The target is a phosphoesterase from Candidatus Falkowbacteria.

Target sequence: MLVAIISDIHDNLLNLTKCLDWCKDHKIKEMICCGDVCDADTLKFLANNFAGKIYLVEGNGETFSETDLKTLKNIKYYGLAGNKKIGGLNLGFCHQHKDIKKITNIGSQALDFIFFGHSHKPWLEKQGPTFLANPGNISGTFFQATFAVLETDYKKLDLKILAHL

Starting minibinder: SREKEYKKFKKELIKFIKERIEELLESGDDSEITRRRIQLLRRLLWNVEQAPYVSKKTYKKLMKFVKKFRQ

Predicted starting complex, target first:
């Protein structure tokens, strides 16, 4: 199955819309958001325009509240770090690289991927059995706007460049 | 042409965002929520102005979103 991996939206509703439209066209029903959404209205827009489940961690610049989260039934909020088994893969996620150790302390199983954000820089490396990856940023700041798509059956992560869509 | 149609959607979206911002500014509502939404709309306006065109799908989604900020 396909899983969308996004991060660092920073209220760029235009780029977020392009990403969401691509997800709809490819029937993606699972999304990991590595944080920095940031505004409550952006969060609501994300949730209301994605037909699947969103697994969300806290970024540095969030301005939405816990009350905003409670109204959005398709968002599962993990705070600083989370994990989830999706498509047979054990996936960890956080916003800052320094919080990766919090994922390990929460989960008891080896992770196939750990996703993070914050730097806005797309990244993929392997550390032992685990891939560490950053999907880049939706906002288009510092680096061009991107997100990633994980194909769980083949354990393959693809980078999508918004300007090419 | 599709390119001409998409540039028309861009122009209409820009016009509507500007009108919404003006309505909020003229409302006399200086609440934190309204100021935040004006900032969000100004960011959206800037991003749309930088885009070469706007697809029909994008136009419909953003128009629906911007209509929520009536005050």
């Amino acid at each position: 199955m396909l899983v969308a991996i996004i991060s660092d939206i920073h209220d760029n509703l235009l780029n977020l819309t392009k990403c969401l439209d691509w997800c709809k066209d490819h029937k993606i029903k699972e999304m990991i958001c590595c944080g920095d959404v940031c505004d409550a209205d952006t969060l609501k827009f994300l949730a209301n325009n994605f037909a699947g489940k969103i697994y969300l961690v806290e970024g540095n610049g969030e301005t939405f509240s816990e009350t905003d989260l409670k109204t959005l039934k398709n968002i599962k909020y993990y705070g600083l770090a989370g994990n989830k088994k999706i498509g047979g893969l054990n996936l960890g996620f956080c916003h800052q690289h320094k919080d990766i150790k919090k994922i390990t302390n929460i989960g008891s199983q080896a992770l196939d991927f750990i996703f993070f954000g914050h730097s806005h820089k797309p990244w993929l490396e392997k550390q032992g059995p685990t891939f560490l990856a950053n999907p880049g940023n939706i906002s288009g700041t510092f680096f061009q706007a991107t997100f990633a798509v994980l194909e769980t059956d083949y354990k393959k992560l693809d980078l999508k460049i918004l300007a090419h869509l | 042409s599709r390119e001409k149609e998409y540039k028309k959607f861009k122009k209409e979206l820009i016009k509507f965002i500007k009108e919404r911002i003006e309505e909020l500014l003229e409302s006399g509502d200086d609440s934190e929520i309204t100021r935040r939404r004006i900032q969000l709309l100004r960011r959206l306006l800037w991003n749309v102005e930088q885009a070469p065109y706007v697809s029909k799908k994008t136009y419909k989604k953003l128009m629906k979103f911007v209509k929520k900020f009536r005050q």

All structures and binding outcomes here were predicted by computation, not measured in an assay.

The first step combined K61A and F69L. In the binder's third helix, K61 had touched target T17 and N49 and formed a salt bridge with D21, while loop residue F69 lay against target D41. Together the changes were predicted to strengthen the interaction, and the variant became the working design. A61 met target F45, L69 kept the D41 contact, and binder L44 reached target L13. The salt bridge was apparently dispensable.

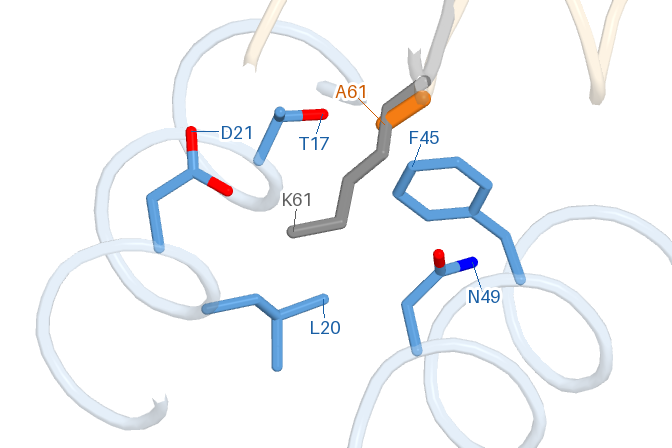
K61A near target T17, D21, F45 and N49, with the old side chain gray, the new one orange and target residues blue. In every panel, a dashed line is a polar contact in that particular model; the text counts only contacts that most of the models share.

Next came R37Y and L62F. In the second helix, R37 had formed a salt bridge with target D41; in the third, L62 touched target L13 and F45. The predicted result was far worse than the working design. No reliable binding arrangement emerged, though lost charge pairing or crowding by phenylalanine could have contributed.

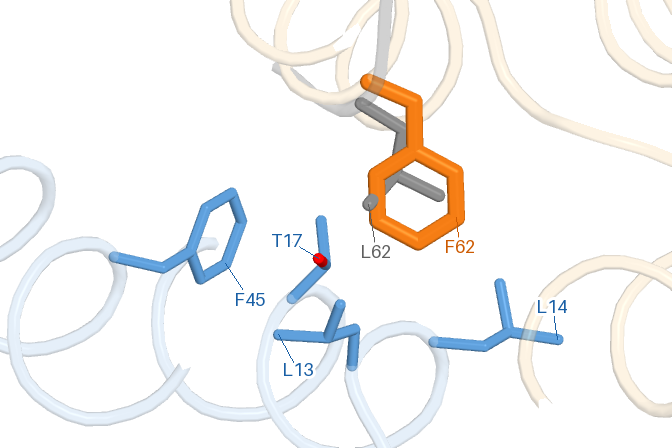
L62F, overlaid on the earlier pose, near target L13 and F45.

R36E and A61M altered an arginine that only grazed target D39 and T63, and the alanine beside target F45. The pair loosened predicted binding and was dropped. M61 reached target T17, L20, F45 and N49, but E36 put a negative charge near D39, and binder R43 lost its hydrogen bond to the target H10 backbone. Repulsion may have outweighed the added packing.

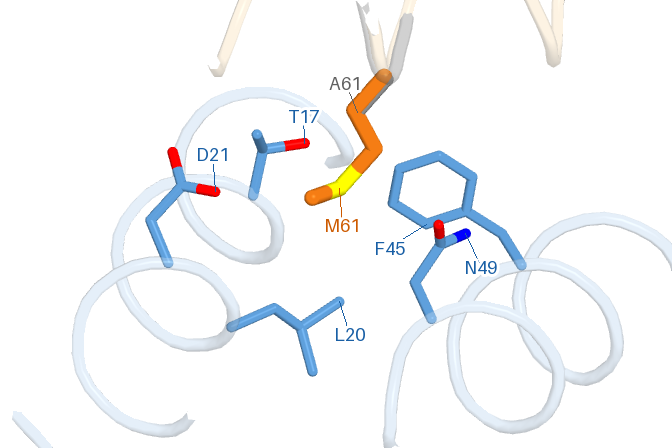
A61M near target T17, L20, F45 and N49.

R37Y was then paired with A51V, at a loop position that brushed target L14. This made the modelled interaction much weaker, with no dependable pose. Both variants carrying Y37 had fared badly, suggesting that the salt bridge to target D41 mattered.

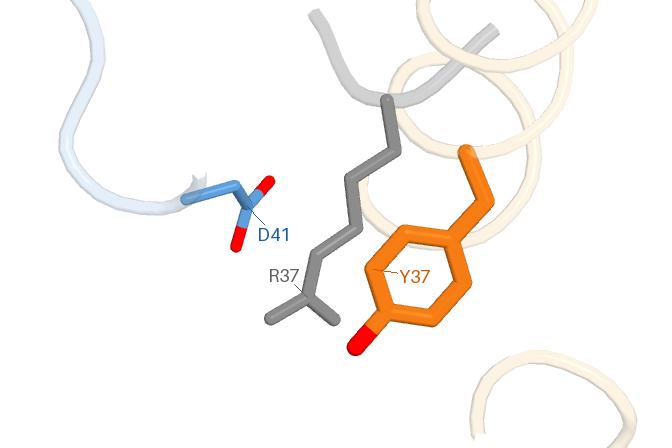
R37Y beside target D41.

R36F and L62M replaced the arginine near target D39 and the leucine against target L13 and F45. The prediction came out far worse. The binder could not be placed with confidence, so neither change could be singled out.

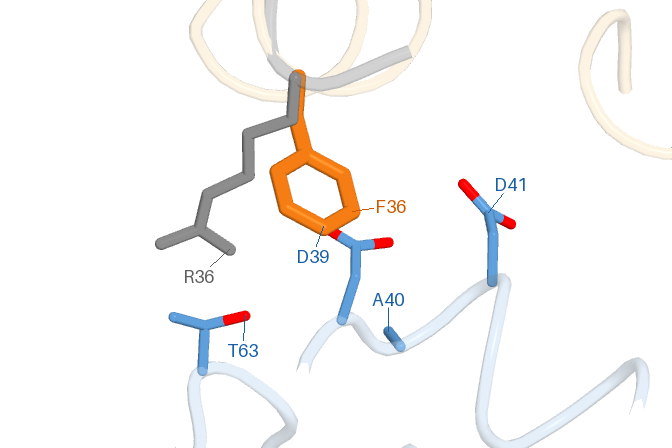
R36F, overlaid on the earlier pose, near target D39, D41 and T63.

L44Y and A51F put aromatic rings where binder L44 had touched target L13 and A51 had skimmed L14. Predicted binding loosened sharply, and no convincing complex formed. The rings may have been too bulky for this hydrophobic patch.

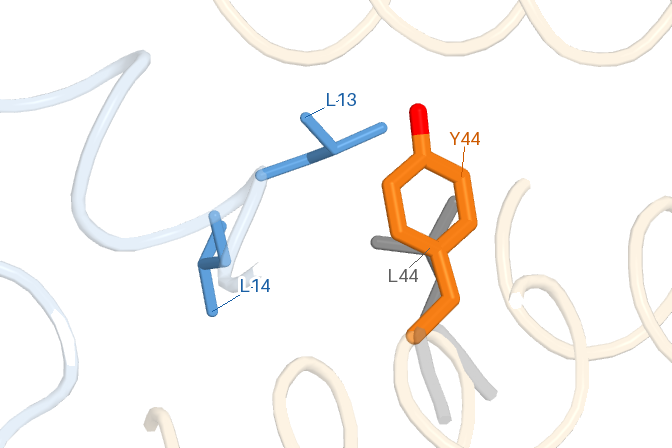
L44Y near target L13 and L14.

The next step joined R36H, again near target D39, with T58N. In the third helix, T58 had touched target T17 and hydrogen-bonded to D21. The computed interaction became much weaker. H36 hydrogen-bonded to D39 and N58 stayed against T17, but the D21 bond disappeared, as did binder L44's contact with target L13. These small shifts did not readily explain so large a drop.

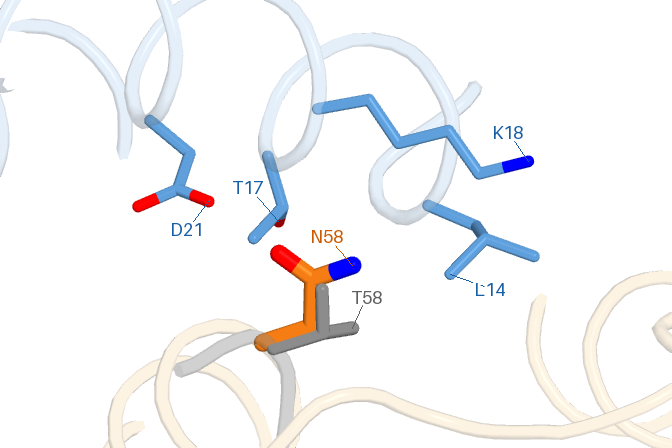
T58N near target T17, K18 and D21.

R36L and R43N removed two positive charges from the second helix. R36 had lain near target D39, while R43 hydrogen-bonded to the target H10 backbone and formed a salt bridge with D11. The prediction was far worse and gave no trustworthy pose. Neutral side chains probably suited this acidic surface poorly.

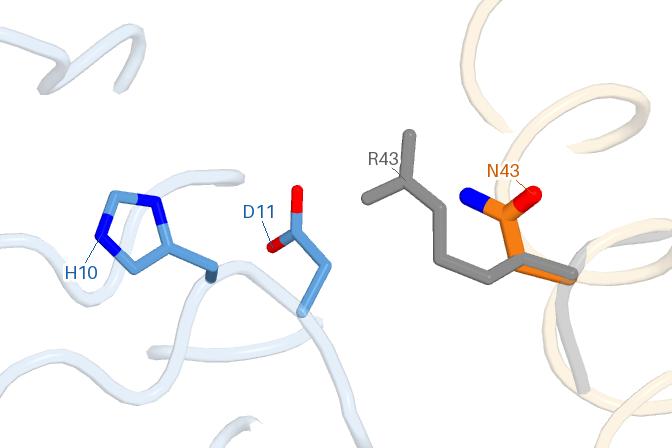
R43N, overlaid on the earlier pose, near target H10 and D11.

K57R and F65I both lay in the third helix, where K57 paired with target D25 and F65 rested against target L13, D41 and F45. They greatly loosened predicted binding, and the binder shifted. R57 paired with both D21 and D25, but I65 touched F45 and N49, leaving L13 and D41, and binder R37 lost its salt bridge. The broad phenylalanine ring may have helped hold the original orientation.

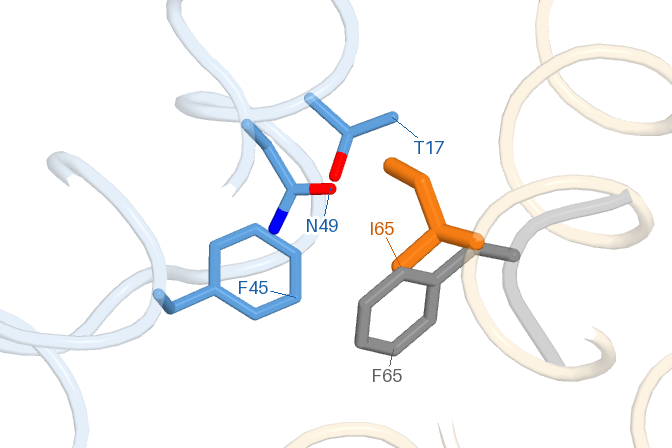
F65I near target T17, F45 and N49, with the old binder overlaid on the new pose.

A51E and T58I changed the alanine skimming target L14 and the threonine that contacted target T17 and D21. The pair made the predicted interaction stronger and entered the working design. E51 lay along L14 and formed a salt bridge with target K18, while I58 nestled against T17 and K18. Binder K57 drew against D21, although L44 and L62 lost contact with target L13 and F45, respectively. The new charge pair, the nonpolar packing or both could explain the gain.

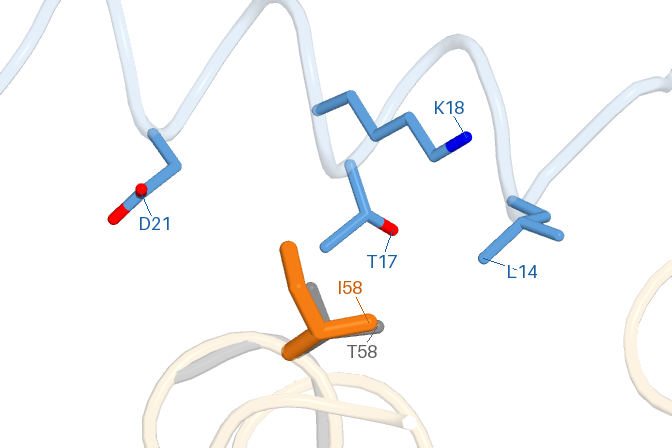
T58I near target T17, K18 and D21.

R43K and A61M followed. R43 had hydrogen-bonded to the target H10 backbone, and A61 now only brushed target T17 and F45. The prediction improved, and both changes were kept. K43 preserved the hydrogen bond and touched D11, M61 spread across T17, L20, F45 and N49, and binder I58 reached D21. Methionine had made the same contacts alongside R36E, which pointed to the glutamate as the earlier liability.

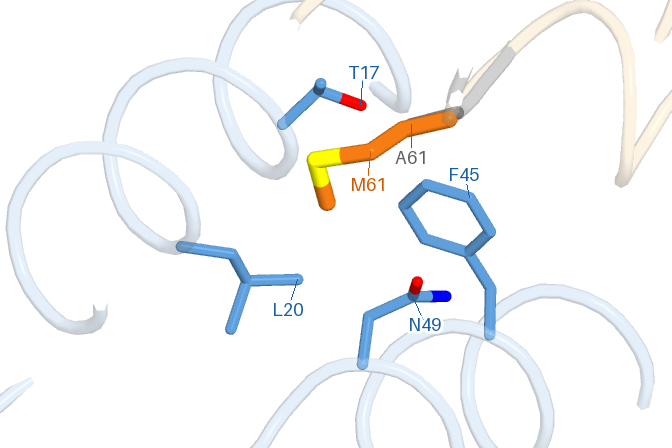
A61M among target T17, L20, F45 and N49.

L25E altered a first-helix residue with no lasting target contact, and K57R replaced the lysine lying against target D21 and paired with D25. Predicted binding was essentially preserved, and the working design stood. E25 stayed out of the interface, while R57 added a salt bridge to D21 without evident benefit. This suggested that F65I had caused the earlier decline with R57.

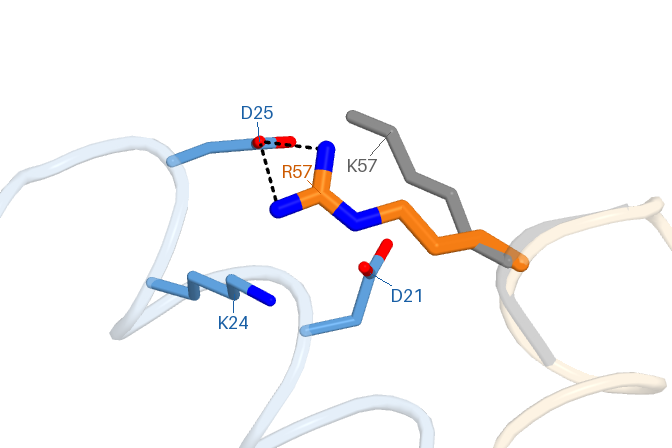
K57R near target D21 and D25.

N47T and I58V trimmed binder N47, which touched target L14, and I58, which met target T17, K18 and D21. The modelled interaction was neither stronger nor weaker, and the changes were not kept. T47 still touched L14, and V58 retained only T17, so isoleucine's extra reach seemed inessential.

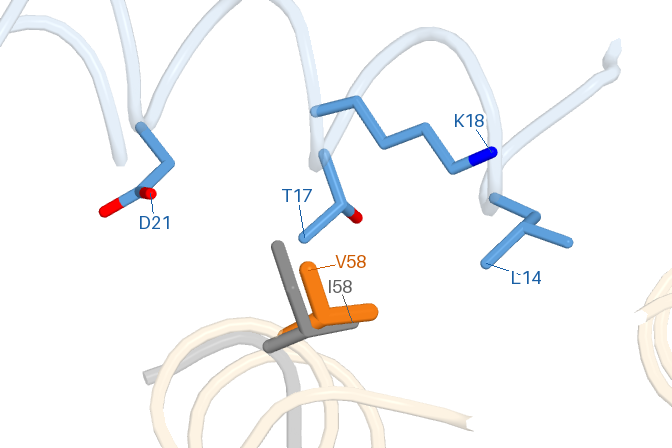
I58V near target T17, K18 and D21.

K43E reversed a charge beside target H10 and D11, and F65K replaced the ring against target L13, D41 and F45. The predicted outcome was far worse, with no credible pose. Glutamate would probably repel D11, and lysine would bring a charge into a largely hydrophobic contact.

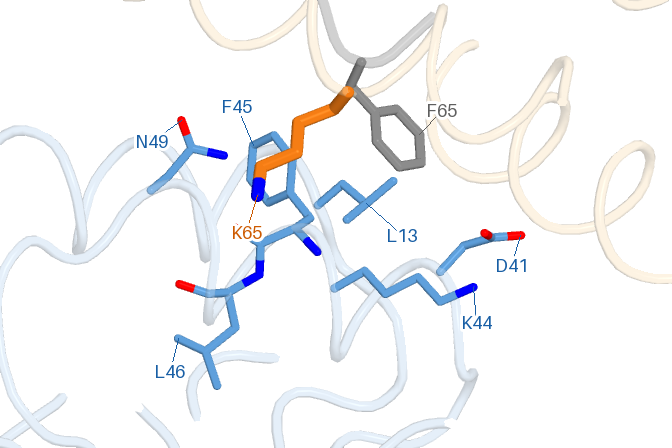
F65K, overlaid on the earlier pose, near target L13, D41 and F45.

R36E was then combined with M61A. By now R36 formed a salt bridge with target D39 and a hydrogen bond with T63, while M61 covered target T17, L20, F45 and N49. The pair loosened predicted binding and was set aside. E36 again faced D39, A61 only grazed T17 and F45, and binder I58 left D21. Repulsion and lost packing were both plausible causes.

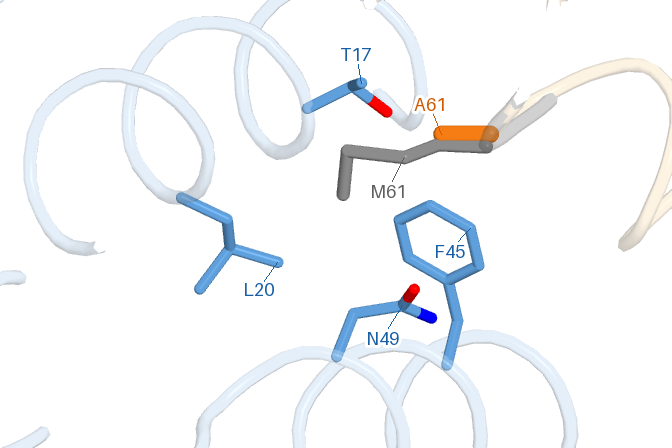
M61A near target T17, L20, F45 and N49.

L40Y enlarged a second-helix residue lying against target D11 and L13, while M61V shortened the methionine at target F45. The predicted interaction became much weaker. Y40 additionally reached target D39 and D41 and hydrogen-bonded to T42, but V61 lost L20 and N49, and binder R37 no longer nestled against D41. Since alanine had been tolerated at 61, crowding by tyrosine or valine's poor fit in a helix seemed likelier than shortening alone.

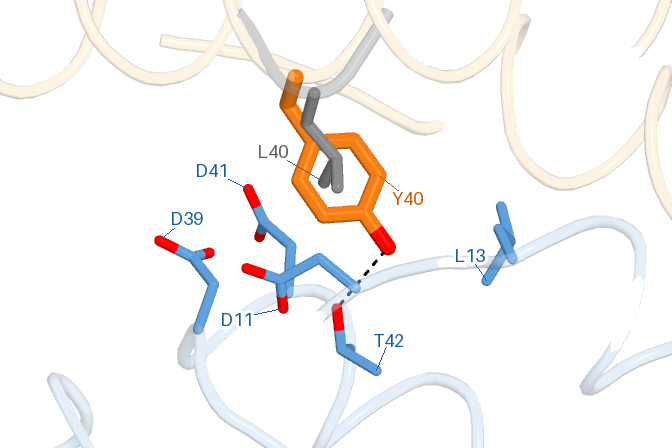
L40Y near target D11, L13, D39, D41 and T42.

The best design overall carried R43K, A51E, T58I, K61M and F69L. It was predicted to bind far better than the start, with a confidently modelled interface.

Final minibinder: SREKEYKKFKKELIKFIKERIEELLESGDDSEITRRRIQLLRKLLWNVEQEPYVSKKIYKMLMKFVKKLRQ

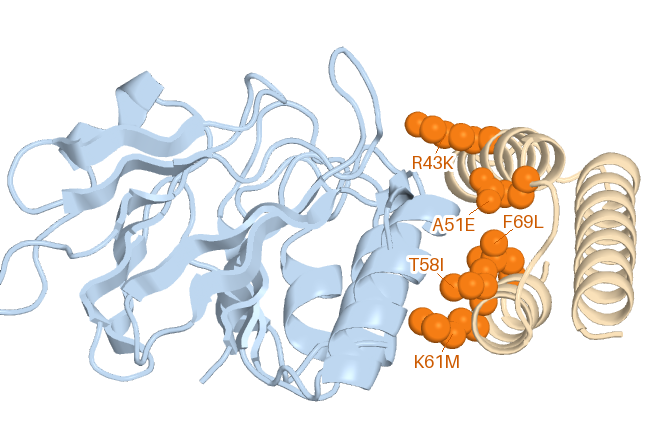
The final complex, with the target pale blue, the binder pale orange and side chains that differ from the start as orange spheres.

Although changes always came in pairs, leaving individual roles inferred, the predictions favor a nonpolar center bordered by complementary charges. At the center, they favor binder L40, L44, L62 and F65 over target L13, L14 and F45, methionine at 61 reaching toward target L20, and isoleucine or valine at 58 against target T17. Around it, they favor arginines at 36 and 37 for target D39 and D41, lysine or arginine at 43 for H10 and D11 and at 57 for D25, and glutamate at 51 for K18. They argue against removing or reversing the positive charges at 36, 37 and 43, introducing aromatic bulk at 40, 44, 51 or 62, and giving up the ring at 65.